# Substitutions in a minibinder against a Magnetococcales aminomethyltransferase

The starting design was a 67-residue helical minibinder that lay against its target, an aminomethyltransferase from Magnetococcales, through its second and third helices. Every complex described here was modeled, and every binding outcome is a prediction from those models rather than a measurement.

Target sequence: MHRSKPMSQQTPLYPYHVEAGAKMVDFAGWMMPVSYGSQLQEHHQVRQHVGMFDVCHMGHVQVSGPQATAYLQFLLCNDVAKLREAGQAIYTGMLNSSGGVIDDLIVYRDDEQHYHVVVNAANREGDVQWMQDRAQDFEGVTVTLDPQLGMIAVQGPEAQQRVAELFAGVELEALKTFRSIIIEGGRIARTGYTGEDGFELIFPAQTIITLWTRLQAMQVPPIGLGARDTLRLEAGLNLYGSDMDHKIDPLACGMGWTVAWEPTTRMFLGRDYLELLRESGGSSQQRVGLILTDKGVLRAGQPVLFHGRPSGHVTSGTWSPTLEQGIAMARVDASIEIGQMVDVVIRNRSMPARVVGLPFVRHGQVVYKAS

Starting design: MDDMSPEEIQEEMARRTQEFLERFDRGEVTEDDVDEAIEEFFEHRDKNPKIPDEDLDVIFEIMILRQ

Folding the sequences together gives this model.
Amino acid sequence: MHRSKPMSQQTPLYPYHVEAGAKMVDFAGWMMPVSYGSQLQEHHQVRQHVGMFDVCHMGHVQVSGPQATAYLQFLLCNDVAKLREAGQAIYTGMLNSSGGVIDDLIVYRDDEQHYHVVVNAANREGDVQWMQDRAQDFEGVTVTLDPQLGMIAVQGPEAQQRVAELFAGVELEALKTFRSIIIEGGRIARTGYTGEDGFELIFPAQTIITLWTRLQAMQVPPIGLGARDTLRLEAGLNLYGSDMDHKIDPLACGMGWTVAWEPTTRMFLGRDYLELLRESGGSSQQRVGLILTDKGVLRAGQPVLFHGRPSGHVTSGTWSPTLEQGIAMARVDASIEIGQMVDVVIRNRSMPARVVGLPFVRHGQVVYKAS
Amino acid sequence: MDDMSPEEIQEEMARRTQEFLERFDRGEVTEDDVDEAIEEFFEHRDKNPKIPDEDLDVIFEIMILRQ
Repeated sequence: MHRSKPMSQQTPLYPYHVEAGAKMVDFAGWMMPVSYGSQLQEHHQVRQHVGMFDVCHMGHVQVSGPQATAYLQFLLCNDVAKLREAGQAIYTGMLNSSGGVIDDLIVYRDDEQHYHVVVNAANREGDVQWMQDRAQDFEGVTVTLDPQLGMIAVQGPEAQQRVAELFAGVELEALKTFRSIIIEGGRIARTGYTGEDGFELIFPAQTIITLWTRLQAMQVPPIGLGARDTLRLEAGLNLYGSDMDHKIDPLACGMGWTVAWEPTTRMFLGRDYLELLRESGGSSQQRVGLILTDKGVLRAGQPVLFHGRPSGHVTSGTWSPTLEQGIAMARVDASIEIGQMVDVVIRNRSMPARVVGLPFVRHGQVVYKAS
Repeated sequence: MDDMSPEEIQEEMARRTQEFLERFDRGEVTEDDVDEAIEEFFEHRDKNPKIPDEDLDVIFEIMILRQ
């Protein structure tokens, strides 16, 4: 029997996006707002003030059991044993046995038997299946996708002030980056995807609706996926599926720092392959920033030439509202150095670009390394 | 386009943007057409500083939708 095409899913906030006049797009099977007017103005709003993002399409996976820590130490290239207190979080790759990145994840520790994992929207079902299959050798470990949880990101230099108004009696000033506070029914995390200060609010759908409408009443404007992309790219933050996939090792895509080599006795999926790479001098490829010297926009897939030779390609590209230049992240030959010039092939032209160190922007300031 | 006033350039770019979006919606836009449109927007923006940044929003929208 031929199965009909599934309908795009809607977040709990879908009606509010439509009411606000957002341009809606199908993103990873979800009807999501791309903008509410001007993507450029939304980008600047986050850099200069504050904005709120519907990110309810992200997945929330509960990992629990007496062997939960040992399981995650095996599953992930970073080491969850670095998480020592309730609410601490870590960024990590989840690798296949060949060292390819299956997804990039944030893992929150509640205690040594309970972890909350945030997974990318496009990978929700695949990640859960992969994680469950790997849990079979760990007695008592359960891996469950929680479809009732949604997420709002509140990002920008004014984010702490606005989130503090939402949660009377919660001490946000003391909450450090990559830490979270567990409260009734949810989590307030000091995390983001913009390069600005900010919070991610993880709560059941009804609470998400209440929080969104309260933030709106506090005049926190909504921000679409378009500005989310320009903001994260300026911040040098990877997008799974664009900047890396299951064929790309973490050293080639700027995730080498997530690989916890110590202790040497920790076996994790992909470790053997990464050990071989390290012994051979590292990956043959690297992630770099590119700044286009002429006017234009860099786009994913565009070839990169170095001294006339194919040397890589753009993996994410845009026009940076902060720099007012075309920018990209690119995967290129490891021999290419910061400060060198490359050419990006656009249509029938070779456009010169400078290789720079990431990120481009942090806390609203241009910070890339030019040499 | 070099002989146009700033206001005439702005009107013509708006018209071309609408036509481009209509062709895009019909599936008639190639990758080469997208690159050409980007080049044209920046060329005319240099010649008319009053062309609003909203024209770049169209290009960003197309880039997101094609991904």

Binder helix 2 presented acidic side chains to the target's Lys295, Arg299, Arg347 and Arg349. Helix 3 set mostly hydrophobic side chains against the target's Val25, Val34, Leu40, Val297 and Trp319, with polar contacts near Lys23 and Ser38. Each mutant was built on, and compared with, the running best. Substitutions always refer to the binder.

## 1. Mutant T17V, D57E, F60L, E61M

Binder Thr17, in helix 1, had no lasting target contact. In helix 3, Asp57 hydrogen-bonded to target Ser38 and the backbone of Gln39 and Leu40, Phe60 rested on Gln39, Leu40 and Trp319, and Glu61 formed a salt bridge with Lys23. Together, the four substitutions were predicted to strengthen binding, and the mutant became the running best.

Binder Val17 stayed off the interface. Glu57 kept the bond to target Ser38, Leu60 lay against Val297 and Trp319, and Met61 against Lys23 and Val34. Binder Asp25 now paired with target Lys23, while a few packing contacts elsewhere lapsed. Flexible aliphatic side chains may fit this surface better, but no substitution could be credited individually.

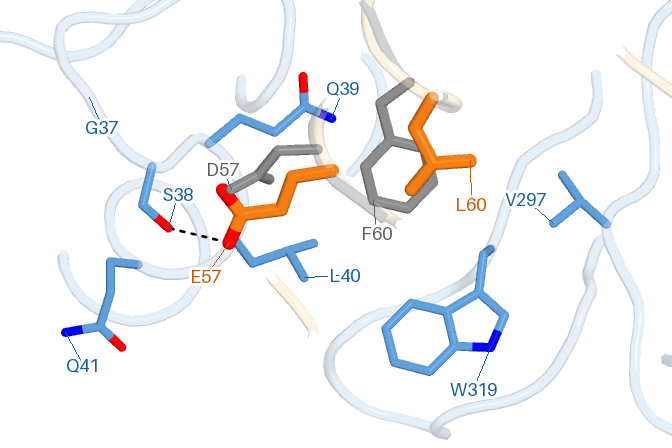
D57E and F60L are shown near target Ser38, Leu40, Val297 and Trp319, with old side chains in gray, new ones in orange and target residues in blue. These views use one predicted model apiece and draw its polar contacts as dashes; some don't hold up in repeat predictions, and the text doesn't count them.

## 2. Mutant M63Q, I64L

In binder helix 3, Met63 lay on target Val297 and Arg299, while Ile64 only grazed Gln39, Gly226 and Asp229. The variant was classed as strongly affinity-enhancing in the predictions, and both substitutions were carried forward.

Binder Gln63 hydrogen-bonded to the backbone of target Leu298 and Gly317 while still touching Arg299, and Leu64 settled against Asp229. An amide can satisfy exposed backbone groups as methionine cannot, which may have anchored this end of the helix, although the leucine could also have contributed.

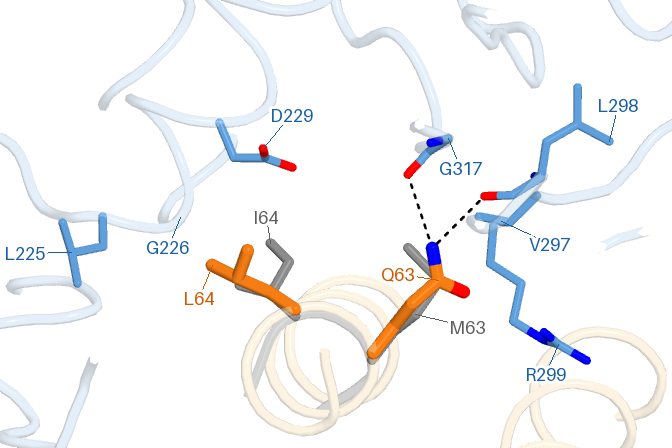
M63Q and I64L are shown near target Asp229, Leu298, Arg299 and Gly317.

## 3. Mutant D35F, E36Y

Binder Asp35, in helix 2, formed a salt bridge with target Arg299 and touched Ile346 and Arg347. Its neighbor Glu36 also lay against Arg347. With both aromatics installed, the design was predicted to be a far inferior binder and was set aside.

The mutant could not be placed reliably on the target, so no new contacts could be assigned. Replacing two acids with bulky rings probably cost charge complementarity with the arginines and may have crowded them.

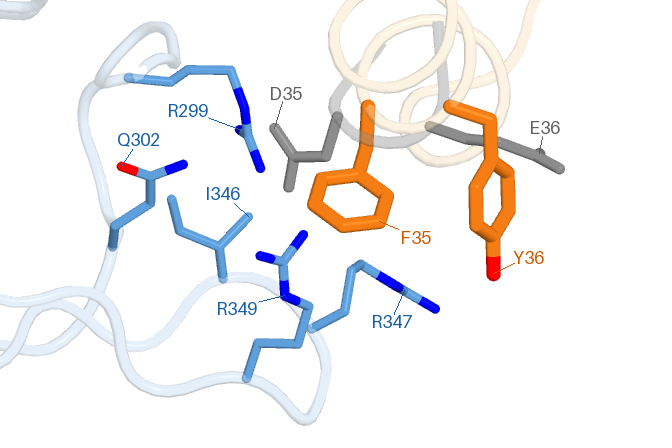
D35F and E36Y are shown near target Arg299, Ile346 and Arg347.

## 4. Mutant I38Q

Binder Ile38, in helix 2, sat against the target loop at Gly296 and Val297. Applied to the running best, I38Q disfavored binding in the model, and isoleucine was retained.

Binder Gln38 still touched target Val297 and gained a hydrogen bond to its backbone, but lost Gly296. The new bond apparently did not repay the loss of branched hydrophobic packing and the cost of desolvating an amide.

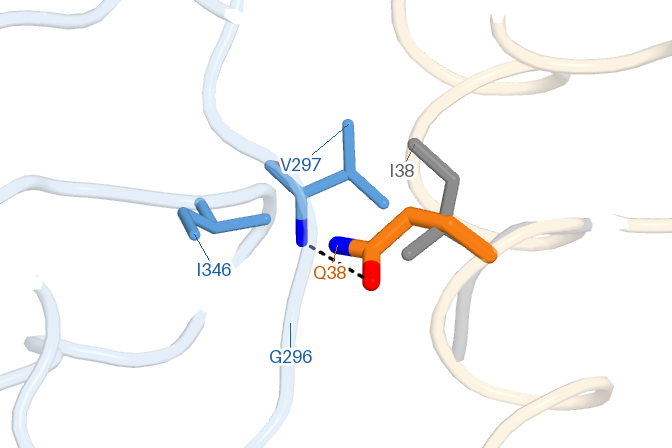
I38Q is shown near target Gly296, Val297 and Ile346.

## 5. Mutant E11A

Binder Glu11 lay in helix 1 and made no persistent contact with the target. E11A was expected to leave binding essentially unchanged, and it was not carried forward.

Ala11 likewise stayed clear of the target. Alanine is well tolerated in helices, and this position was probably too remote for its charge to matter.

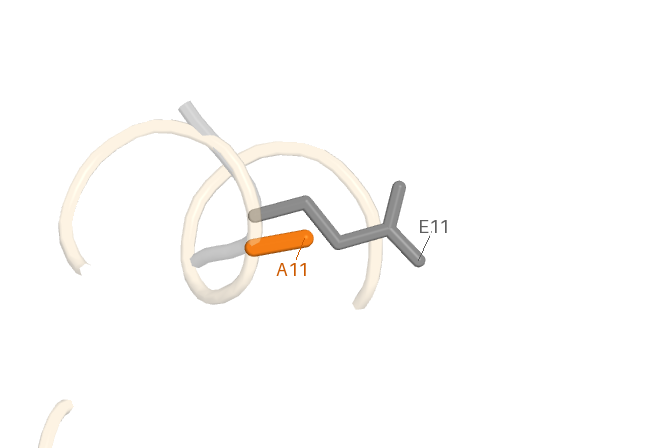
E11A is shown with no target residue close enough to be drawn.

## 6. Mutant E36Y, D53F, L56W, E57R

Binder Glu36 touched target Arg347. In helix 3, Asp53 touched Leu40, Leu56 touched Trp319, and Glu57 hydrogen-bonded to Ser38 and, in the running best, to the backbone of Gln39 and Leu40. The predictions marked this variant as strongly affinity-lowering, and it was dropped.

No dependable binding geometry emerged. Arginine is poorly suited to replace a hydrogen-bond acceptor at position 57, and three added aromatics may have obstructed the fit. E36Y was shared with mutant 3, but its own effect was never isolated.

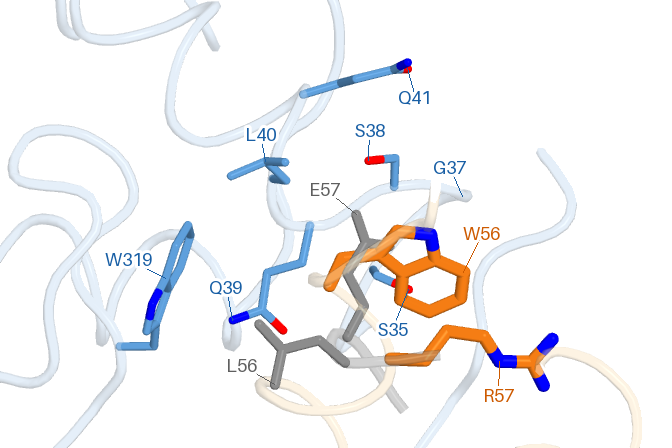
E57R and L56W are shown near target Ser38, Gln39, Leu40 and Trp319.

## 7. Mutant D35S, F42R, E57T, L60T

In binder helix 2, Asp35 paired with target Arg299, and Phe42 covered Lys295 and Gly296. In helix 3, Glu57 held the target segment from Ser38 to Leu40, and Leu60 contacted Val297 and Trp319. Carrying these four substitutions, the design was computed to be a much poorer binder and was not kept.

Its position on the target was too uncertain to interpret. Plausibly, the short hydroxyl side chains could not reach their former partners, and Arg42 brought a positive charge close to target Lys295, but these effects could not be separated.

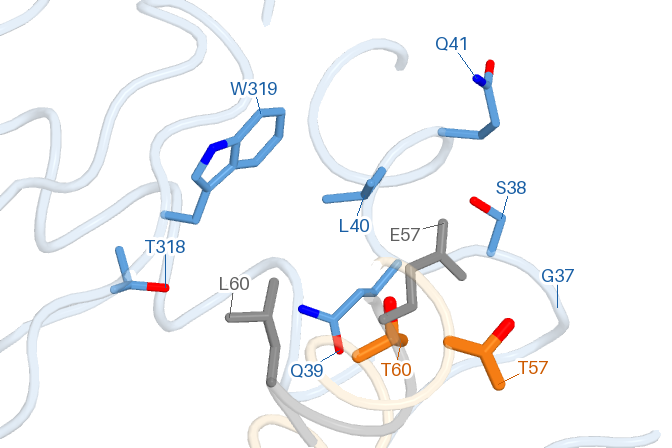
L60T and E57T are shown near target Ser38, Gln39, Leu40 and Trp319, with the variant laid onto the earlier design's pose.

## 8. Mutant L65A

Binder Leu65, near the end of helix 3, rested on target Val25. Introduced into the running best, L65A strongly disfavored predicted binding, so leucine stayed.

Ala65 still touched target Val25, but binder Gln63 lost its bond to the Leu298 backbone, and Glu31 no longer lay against Arg299. A methyl group buries much less surface than leucine, and these wider losses suggested that the binder sat less snugly.

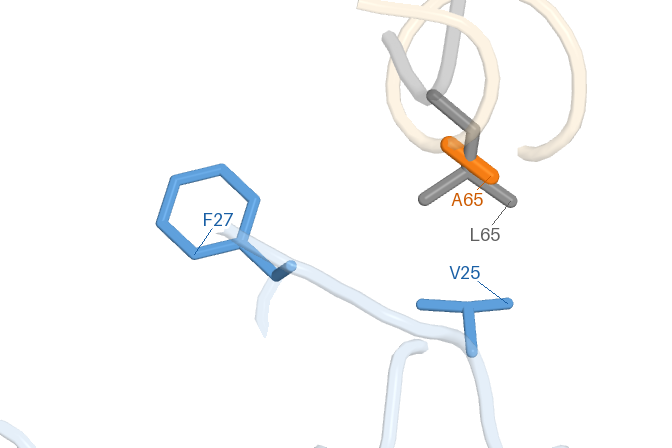
L65A is shown near target Val25 and Phe27.

## 9. Mutant L65W

The same binder Leu65, in contact with target Val25, was replaced by tryptophan. L65W was predicted to weaken binding greatly and was discarded.

Trp65 also touched target Val25, so the contacts alone did not explain the loss. Together with L65A, the result suggested a site that suits a medium-sized aliphatic side chain better than either a smaller or a bulkier one.

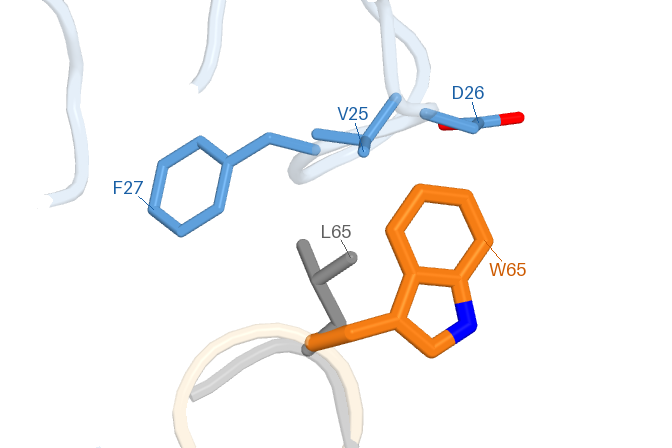
L65W is shown near target Val25, Asp26 and Phe27.

## 10. Mutant E31L, I38R, D55L, M61E

In binder helix 2, Glu31 formed a salt bridge with target Arg299, and Ile38 lay on Gly296 and Val297. In helix 3, Asp55 had no regular partner, and Met61 touched Lys23 and Val34. The variant was rated as sharply affinity-lowering by the modeling, and the running best stood.

Binder Leu31 only brushed target Arg299, Arg38 scarcely reached Val297 and Ile346, and Leu55 remained free. Glu61 kept the methionine's partners and restored a salt bridge with Lys23. Binder Leu60 shifted from Val297 toward Gln39 and Thr318, and Gln67 bonded to Ser242. Weaker packing on target Val297 was a plausible cause, consistent with I38Q, but not an isolated one.

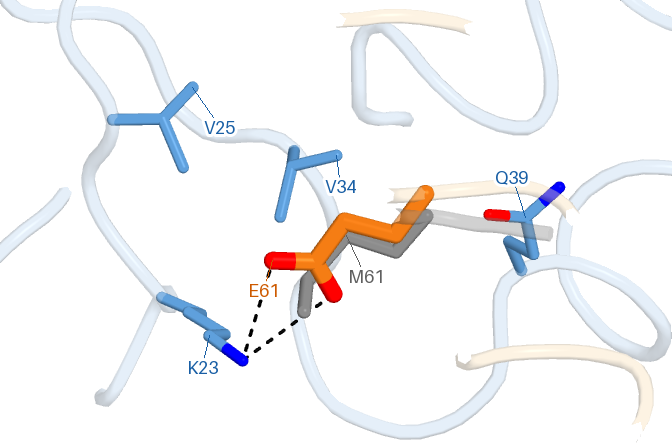
M61E is shown near target Lys23, Val25, Val34 and Gln39.

## 11. Mutant F42W

Binder Phe42, in helix 2, lay across target Lys295 and Gly296. With F42W in place, the design was predicted to be an inferior binder, and phenylalanine was retained.

Binder Trp42 kept target Lys295 and reached Trp319, but gave up Gly296. Glycine lets a flat ring approach the backbone closely, and the larger indole may have been unable to sit the same way.

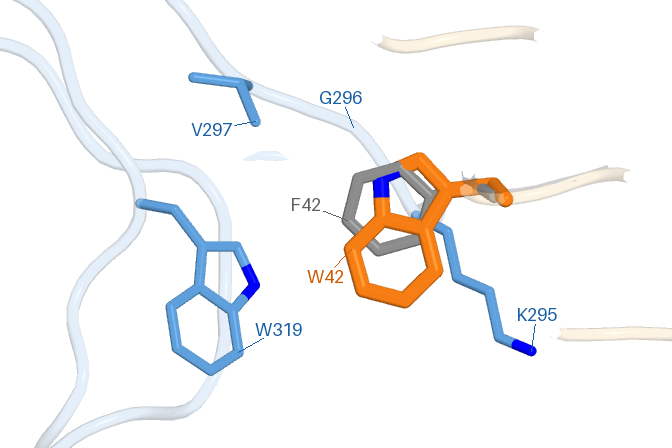
F42W is shown near target Lys295, Gly296, Val297 and Trp319.

## 12. Mutant E31L

Binder Glu31, early in helix 2, lay against target Arg299 and formed a salt bridge with it. Applied alone to the running best, E31L favored binding in the model, and this mutant became the new running best.

Leu31 gave up the salt bridge but stayed against the arginine. Leucine may cover the aliphatic stem of target Arg299 while binder Asp35 still pairs with its charge. The loss in mutant 10 therefore probably arose from the other substitutions or from their combination with this one.

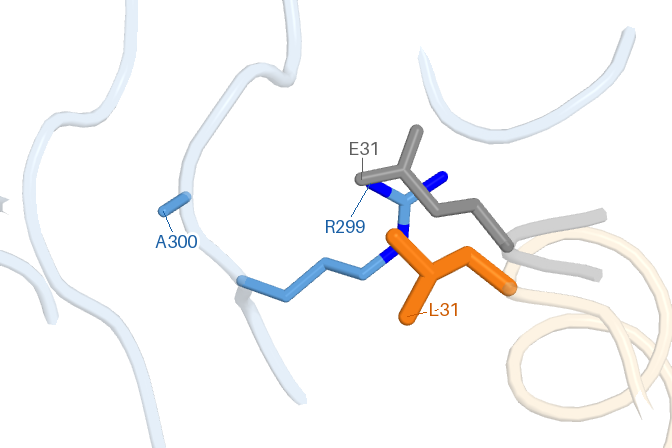
E31L is shown near target Arg299 and Ala300.

## 13. Mutant D35E, D53K

Binder Asp35 paired with target Arg299 and touched Ile346 and Arg347, while Asp53 rested on Leu40. The two substitutions were expected to weaken binding, and neither was adopted.

Binder Glu35 kept those partners and added a hydrogen bond to target Gln302. Lys53 left Leu40 for a salt bridge with Glu324. The added polar contacts did not account for the decline, although longer side chains lose more freedom on binding and exposed salt bridges often contribute little.

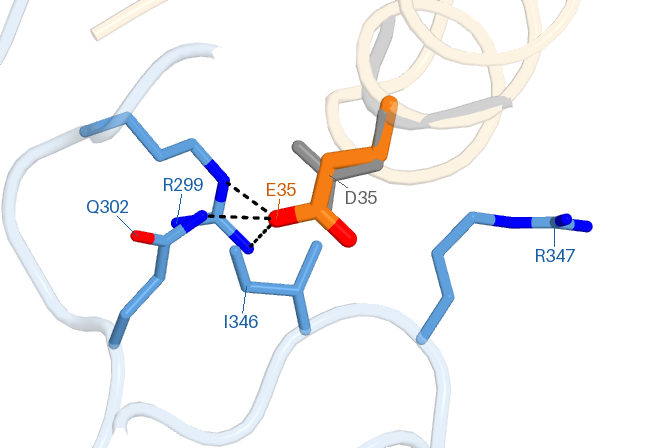
D35E is shown near target Arg299, Gln302, Ile346 and Arg347.

## 14. Mutant D32H, E39Q, E43D, Q67R

In binder helix 2, Asp32 and Glu39 formed salt bridges with target Arg347, while Glu43 had no stable contact. The terminal Gln67 lightly touched Arg299 and Ala300. This variant was classed as affinity-lowering in the predictions and was not carried forward.

Binder His32 and Asp43 made no lasting contact, Gln39 hydrogen-bonded to target Arg349, and Arg67 bonded to and lay against Ser242. Leaving target Arg347 without its salt bridges may have outweighed these gains.

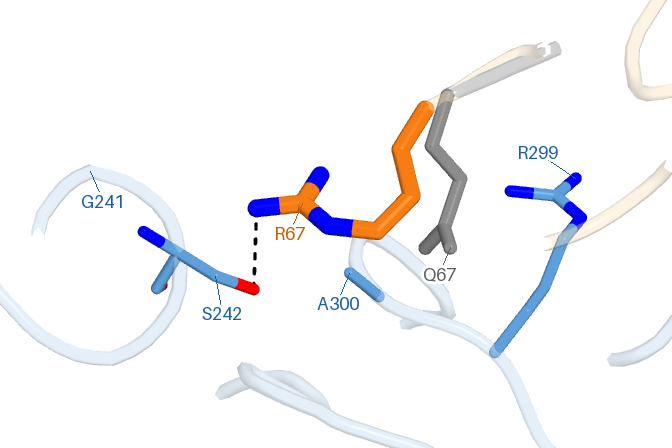
Q67R is shown near target Ser242, Arg299 and Ala300.

## 15. Mutant D35N

Binder Asp35, paired with target Arg299 and touching Ile346 and Arg347, was replaced by its neutral counterpart. With D35N installed, the design was modeled as a weaker binder, and aspartate was kept.

Binder Asn35 hydrogen-bonded to target Arg299 and touched Arg347, but lost the salt bridge and the Ile346 contact. Binder Gln63 and Gln67 gained contacts with Arg299, and Asp25 paired with Lys23, without making up the difference. Because the size hardly changed, the negative charge probably mattered.

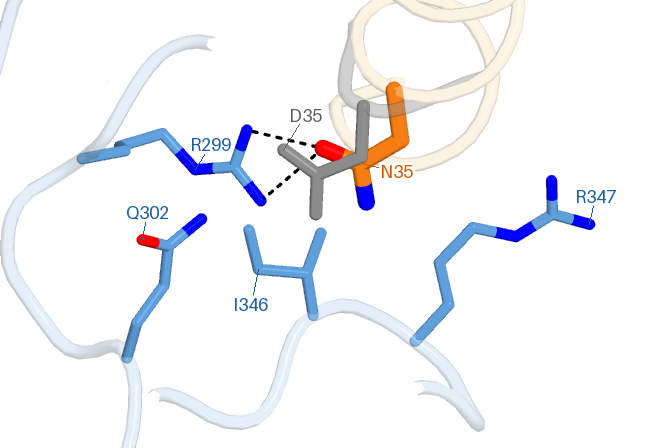
D35N is shown near target Arg299, Gln302, Ile346 and Arg347.

## 16. Mutant D46Y

Binder Asp46, late in helix 2, formed a salt bridge with target Lys295. Applied to the running best, D46Y was predicted to disfavor binding strongly and was rejected.

Tyr46 found no steady partner, and binder Asp32 also lost its salt bridge with target Arg347. Since these residues lie far apart along helix 2, Asp46 may have helped position the whole helix.

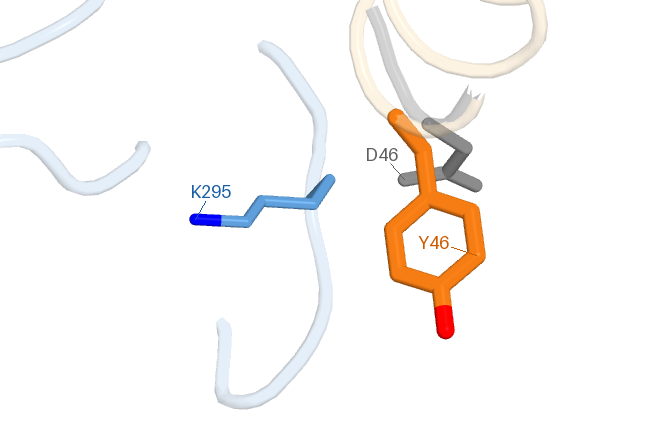
D46Y is shown near target Lys295.

## The resulting design

The best design overall was mutant 12, carrying T17V, E31L, D57E, F60L, E61M, M63Q and I64L. It was predicted to bind far better than the starting design, with a confidently modeled interface.

Final design: MDDMSPEEIQEEMARRVQEFLERFDRGEVTLDDVDEAIEEFFEHRDKNPKIPDEDLEVILMIQLLRQ

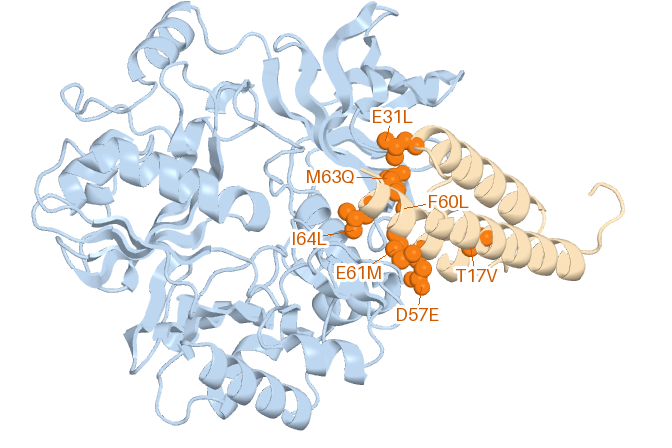
The whole final complex is shown with the target in pale blue, the binder in pale orange and the side chains that differ from the start as orange spheres.

## What the predictions favor at this target

Along binder helix 2, the predictions favored acids facing the target's basic residues: Asp35 at Arg299, Asp46 at Lys295 and, on evidence from combined substitutions, Asp32, Glu36 and Glu39 at Arg347. Among these acids, they favored hydrophobic cover from binder Leu31 on target Arg299, Ile38 on Gly296 and Val297, and Phe42 on Lys295 and Gly296.

Along helix 3, they favored medium-sized nonpolar side chains, most clearly binder Leu65 on target Val25. Leu56 and Leu60 at target Trp319, Met61 at Val34 and Leu64 at Asp229 were tested only in combinations. The same was true of the polar anchors, binder Glu57 at target Ser38 to Leu40 and Gln63 at the Leu298 backbone.

The predictions disfavored removing the charge at binder position 35 or 46, placing a polar residue at 38, enlarging the ring at 42, and either shrinking or enlarging the leucine at 65. An extra hydrogen bond or salt bridge was not in itself a sign of stronger predicted binding.